# Designing a nanobody against a DUF2553 family protein

The target is a DUF2553 family protein from Xylanibacillus composti.

Target sequence: MQIHIEQASMERTEDKRFVGKVYVRVEGHKQPYEIIVDSKNMKDWGYALYFQRDSGPEEEIDALDAYIDEHEDVFERIVQAAKDAYQEGKERD

Starting nanobody, numbered sequentially: QVQLVESGGGLVQAGGSLRLSCAASGRTLSTYTMGWFRQAPGKEREIVGAIGPEPGNKYYADSVRGRVTISRDYAQNTVYLQMNSLKPEDTAVYYCAAGNVPLEDFMFSPDLVDYWGQGTQVTVSS

Co-folded model of the target and the binder:
């Protein structure tokens, strides 16, 4: 499965939780995705998966969910994109 | 009147699996986010995972990611939580919850839950 990270961002909430939003496209899939990752400690991450805009095929989002579950390196790549965006945001302002 | 009824709890050895079910009755919850919270003795209630009104919209909390799978049968108004590789730290009362809000709001804001189940005990022995 070929996953392209299109955009990423991360903010720290008032309760000091990190919340990242990562927009991805999968080659051959009909619709793009939004992935939300969250953590209190930047070590253990929660994970949510959405269609970014319009809903696409259920089998495609289920396949992406299963792929990320099986490929921790992919999950770590997504999380790292959000972390990098957070650091870049702090350095600019 | 909406009722959420949990089932599938029980005693299991560490490393084992359980499947929790939550059946909703009283009205259609097709626009609701549904999910699972848990509360261990002496701790605050915490989210485990949730599934939005659109198929495939799922959240898994940091403490359980990689060990649980949430699914929903919209026709039966039922949500399932498959828990694998259970640890003693997973011991808690598990509550089904529903809220008429987007998944993103539900997963961080238990104040937005409209309906709670009565809870089902999960006990993981070492």

Every structure and outcome here is a model's prediction, and none has been checked by experiment.

## CDR2 and CDR3 around the target's Y50

The binder's N57, in CDR2, rests against the target's Y50. How does N57S look for binding? Promising: predicted binding improves, and this variant becomes the current lead. Serine keeps the same contact. A smaller side chain may sit more easily beside the ring, though the contacts don't explain the gain.

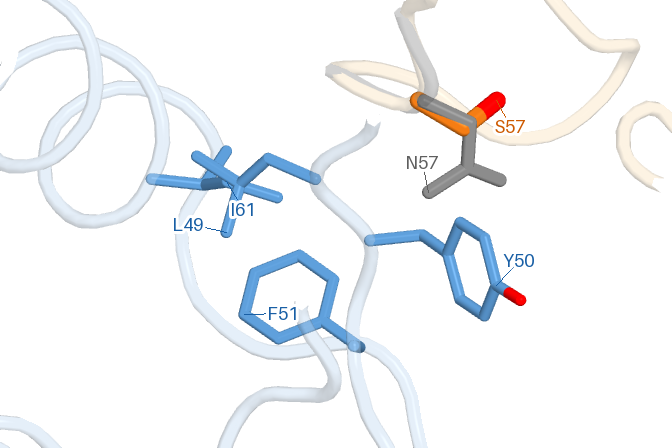
N57S beside the target's L49, Y50, F51 and I61, with the old side chain gray, the new one orange and target residues blue. Only one of the repeated predictions is pictured each time, with dashes for its possible hydrogen bonds; the text follows the consensus of the predictions, so the two can differ.

In Y32H/P55Y/G99A/E104R, the binder's Y32 and G99 start without steady target contacts, while P55 lies against the target's E58. The binder's E104 pairs with the target's K21 and touches I36, but also sits near the like-charged E34. Is this variant better, worse or the same? Better, by prediction, and all four swaps carry forward.

The new Y55 packs against the target's F51 and S55. R104 forms salt bridges with the target's E34 and D54, leans on Y50 and hydrogen-bonds to the F51 backbone. H32 and A99 stay out of contact. Trading repulsion for attraction plausibly helps, but no single swap can take the credit.

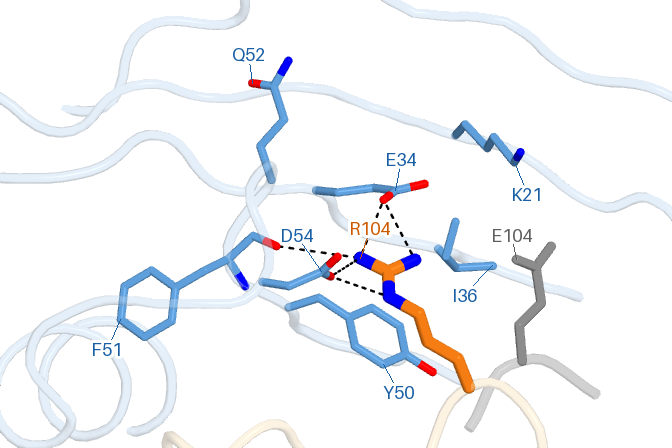
E104R among target residues including K21, E34, Y50, F51 and D54.

L29F/Y55P/R104P replaces a noncontacting CDR1 leucine and both of those newly engaged side chains. Is it worse at binding than the current lead? No, they are predicted to be comparable, so the lead stays. F29 makes no steady contact, P55 returns to the target's E58, and P104 packs on its I36 and Y50. The binder's Y59 also regains a hydrogen bond to the target's D38. These contacts may offset the lost salt bridges, so Y55 and R104 are not the only workable pair.

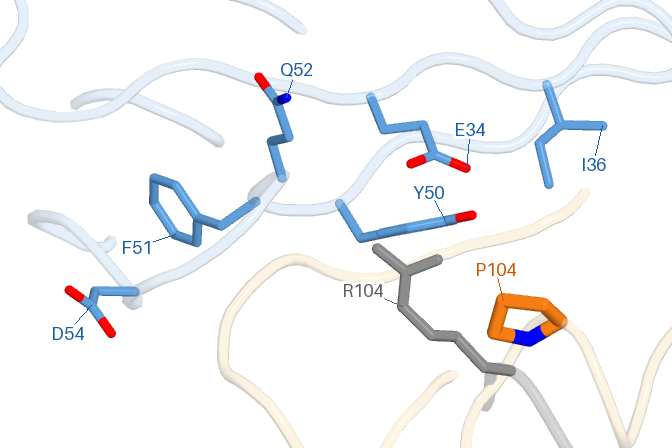
R104P with the target's E34, I36, Y50 and D54.

The binder's K58 shares a backbone hydrogen bond with the target's L49, forms a salt bridge with its D62 and touches its D65. How does K58L look? Very poor: modelled binding drops sharply. Leucine keeps the backbone bond and packs on the target's Y47, L49 and D65, but the salt bridge goes, as do several framework contacts. This acidic stretch of helix seems to need a positive charge more than extra hydrophobic packing.

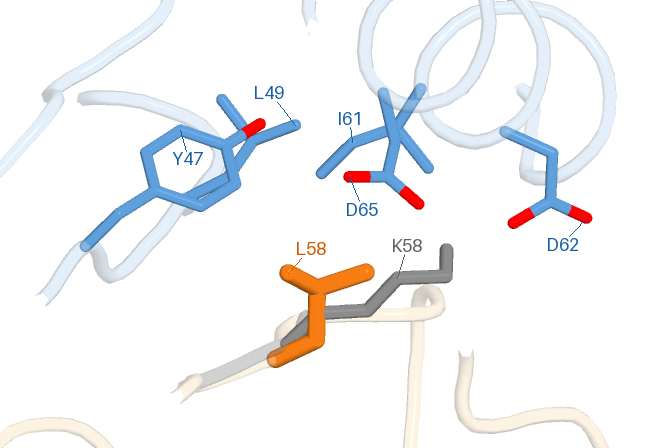
K58L with the target's Y47, L49, D62 and D65.

In CDR3, the binder's L103 packs against the target's Y50. Is L103Y better, worse or the same? Far worse, the model predicts. The tyrosine only grazes Y50, and the binder's R104 loses its salt bridge to the target's D54. The bulkier, stiffer side chain may fit badly and disturb its neighbor.

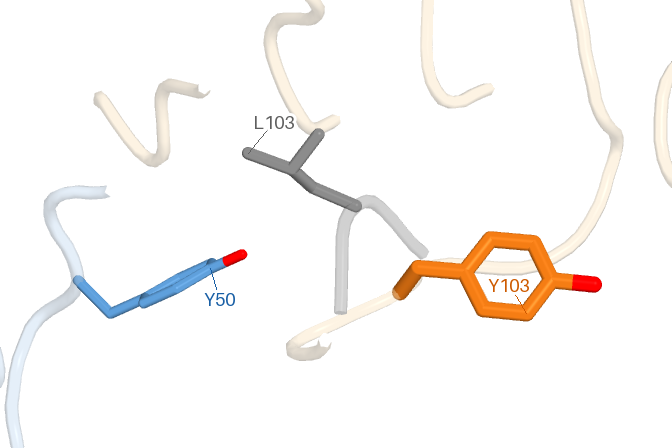
L103Y beside the target's Y50.

## CDR3 away from the contact surface

The binder's S109 has no steady contact with the target. Is S109D worse than the current lead? No, it is predicted to bind better, and it becomes the lead. The aspartate makes no steady contact either, so any benefit is presumably indirect, perhaps through the loop's shape.

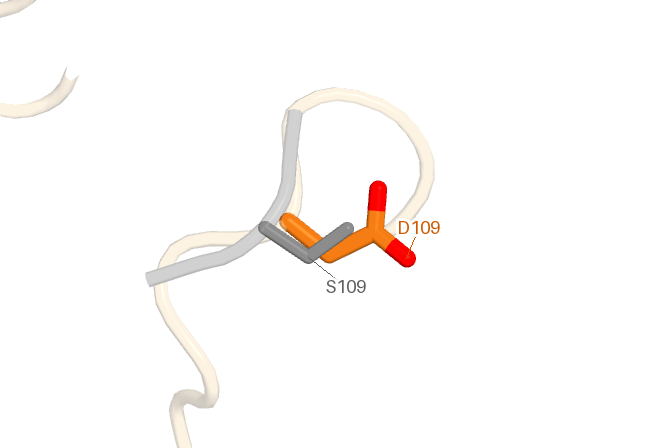
S109D, with no target residue close enough to draw.

The binder's F108 touched the target's R17, V19 and D38 in the starting design, but has no steady partner in the current lead. How does F108K look? Unremarkable: predicted binding is about the same, and the lead stands. Lysine finds no partner either, which may be why such a different side chain is tolerated.

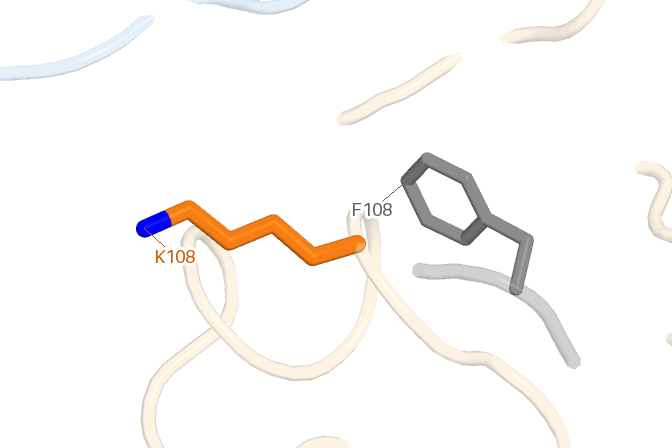
F108K, with the old binder laid onto the new pose and no target residue close enough to draw.

The binder's N100 also lacks a steady target contact. Is N100W better, worse or the same? Much worse, by prediction. Tryptophan doesn't engage the target, and the contacts offer no explanation. Its bulk might upset the fold of CDR3, a reminder that a noncontacting position can still matter.

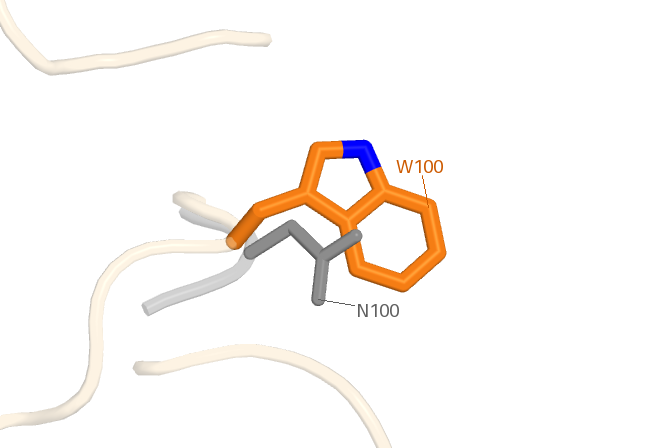
N100W, with no target residue close enough to draw.

## CDR2 and its surroundings

The binder's Y59 lies against the target's Y47 and A48, on a strand. Is Y59W worse than the current lead? Yes, it is predicted to be far worse. The model can no longer place the nanobody with confidence, so there are no reliable new contacts to read. The larger ring may not fit so near the backbone bonds that the binder's K58 and Y60 make with this strand.

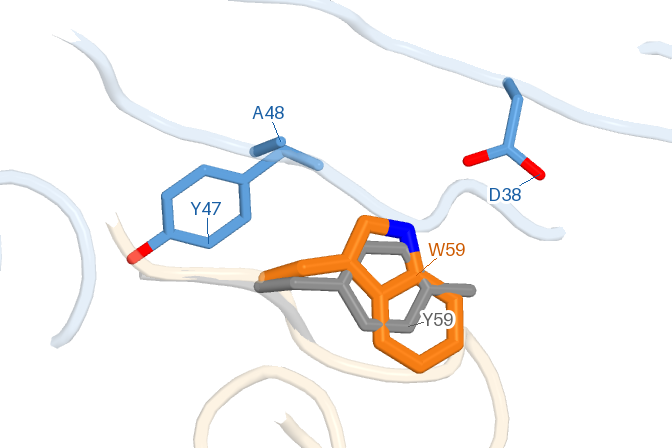
Y59W with the target's D38, Y47 and A48.

E54R/F108K/L112S changes one CDR2 and two CDR3 residues. None steadily touches the target in the current lead, although E54 originally hydrogen-bonded to the target's S55. How does this variant look? Promising: computed binding improves, and all three swaps join the lead.

The new residues make no steady contacts, and the binder's Y59 loses its packing on the target's Y47. Added positive charge might suit this acidic target, but that is a guess, especially as S109D helped and F108K alone changed little. The roles of E54R and L112S can't be separated.

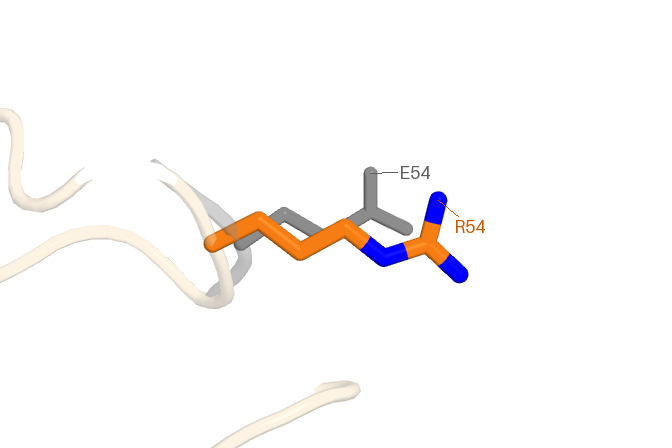
E54R, with no target residue close enough to draw.

The binder's Y55 now packs against the target's F51, D54 and S55. Is Y55L better, worse or the same? Predicted binding is far worse. Leucine merely brushes the target's F51, D54, G56, E58 and I61, and the binder's R104 loses its hydrogen bond to the F51 backbone. Leucine apparently reproduces neither tyrosine's broad contact nor the alternative fit that proline found against E58.

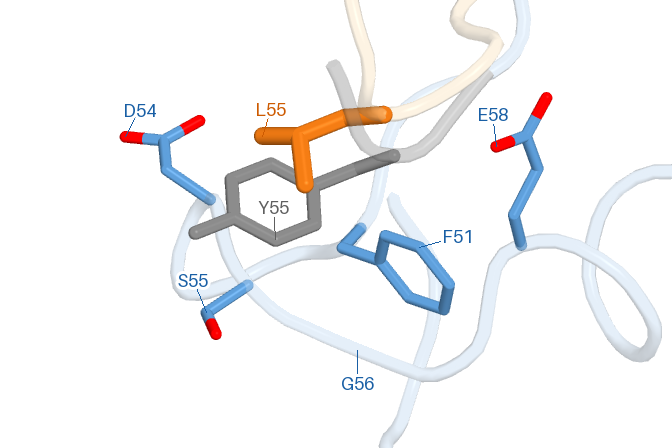
Y55L with the target's F51, D54, S55, G56 and E58.

## The loops facing the target's Y47 to E58

G56S/Y59G/L103F/R104M alters both contact loops. The binder's G56 skims the target's E58, I61 and D62, Y59 rests on A48, and L103 on Y50. R104 bridges to the target's E34 and D54 and also contacts Y50 and F51. Is this variant worse than the current lead? Yes, far worse in the prediction, with no trustworthy binding pose. Losing a ring and a charge while enlarging two other residues could all contribute.

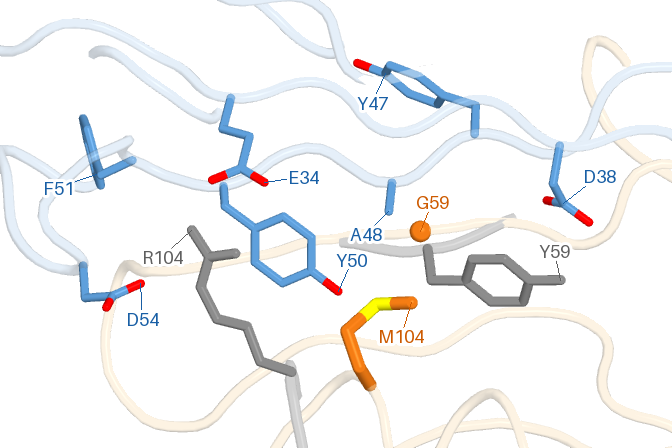
R104M and Y59G laid onto the earlier design's pose, near the target's E34, Y47, A48, Y50 and D54.

Y55V/G56F/S57R/Y59Q stays within CDR2. The binder's Y55 covers the target's F51, D54 and S55, G56 lies near its helix, S57 touches Y50, and Y59 touches A48. How does this set look? Very poor: predicted binding falls steeply, and the model settles on no reliable pose. Two rings vanish while two small residues become large, which probably spoils the loop's fit, though no one swap can be blamed.

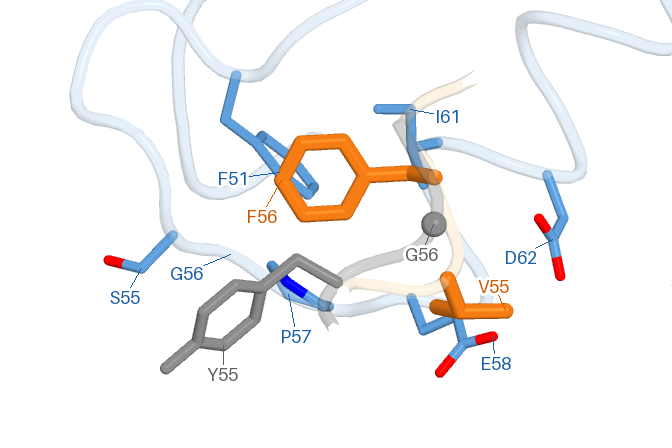
G56F and Y55V laid onto the earlier design's pose, near the target's F51, S55, E58, I61 and D62.

Y55L/S57E/Y59D/R104W replaces the same three CDR2 contacts at 55, 57 and 59, along with the arginine that pairs with the target's E34 and D54. Is it better, worse or the same? Far worse in the model, and the nanobody docks differently. L55 moves to the target's D38, G46, Y47 and A48, E57 hardly reaches Y50, and D59 and W104 have no steady partners. Adding two acids and removing an arginine likely suits this acidic surface badly, and Y55L already fared poorly alone.

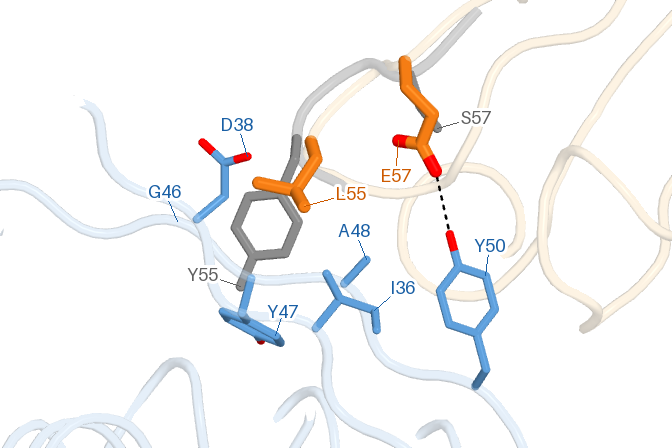
Y55L and S57E, with the old binder laid onto the new pose, near the target's D38, G46, Y47, A48 and Y50.

R104I changes only that arginine, with its two salt bridges, its packing on the target's Y50 and its bond to the F51 backbone. Is it worse than the current lead? Yes, predicted binding is much worse, and the pose becomes uncertain. Isoleucine can make none of those polar interactions. Charge may not be the whole story, since proline was tolerated here alongside other swaps, perhaps by shaping the loop differently.

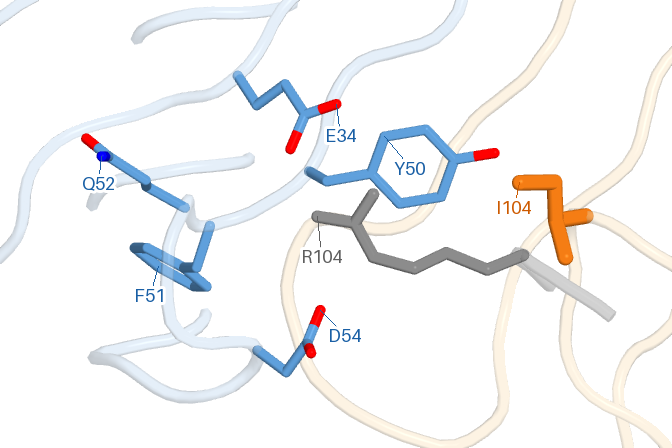
R104I laid onto the earlier design's pose, near the target's E34, Y50, F51 and D54.

Y55V/Y59N/R104L replaces the tyrosines resting on the target's F51 and A48 and the arginine between its E34 and D54. How does it look? Very poor: computed binding deteriorates greatly, with no dependable pose. Each position has already proved sensitive to a single swap, so the loss may well be shared.

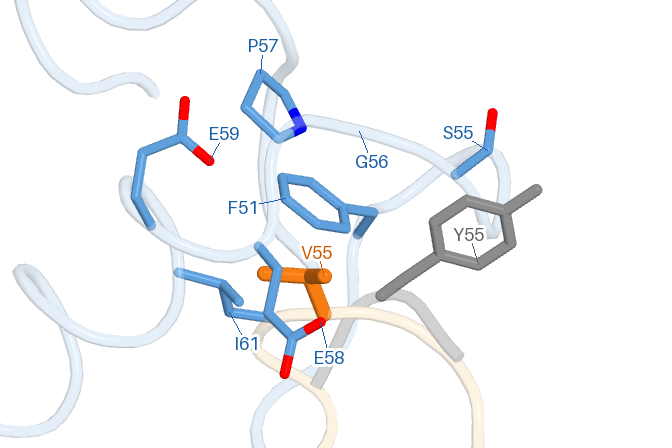
Y55V laid onto the earlier design's pose, near the target's F51, S55, G56 and E58.

## What this target wants

The best design carries Y32H/E54R/P55Y/N57S/G99A/E104R/F108K/S109D/L112S. It is predicted to bind far better than the start, with a confidently modelled interface.

Its sequence: QVQLVESGGGLVQAGGSLRLSCAASGRTLSTHTMGWFRQAPGKEREIVGAIGPRYGSKYYADSVRGRVTISRDYAQNTVYLQMNSLKPEDTAVYYCAAANVPLRDFMKDPDSVDYWGQGTQVTVSS

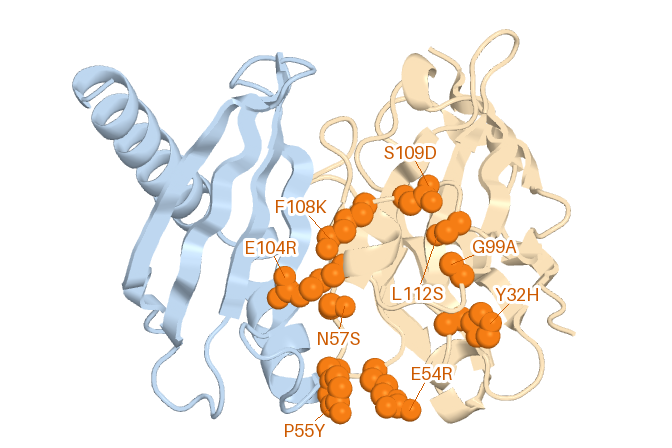
The final complex, with the target pale blue, the binder pale orange and side chains that differ from the start as orange spheres.

The predictions favor a binder whose K58 and Y60 pair, backbone to backbone, with the target's L49 and Y47. Around that anchor they favor tyrosines at binder positions 55 and 59, and a small serine at 57 and leucine at 103 against the target's Y50.

Positive side chains meet the target's acids: K58 pairs with the target's D62, and R104 with its E34 and D54. In the framework, the binder's R65 and R72 reach the target's E72 and E58, while its D62 pairs with R17, though these positions were never varied.

The predictions disfavor leucine at binder positions 55 and 58, isoleucine at 104, larger rings at 59 and 103, and tryptophan at 100. Changes outside the contact surface can help, but the combinations that replace Y59 along with other contact residues all fare badly in the model.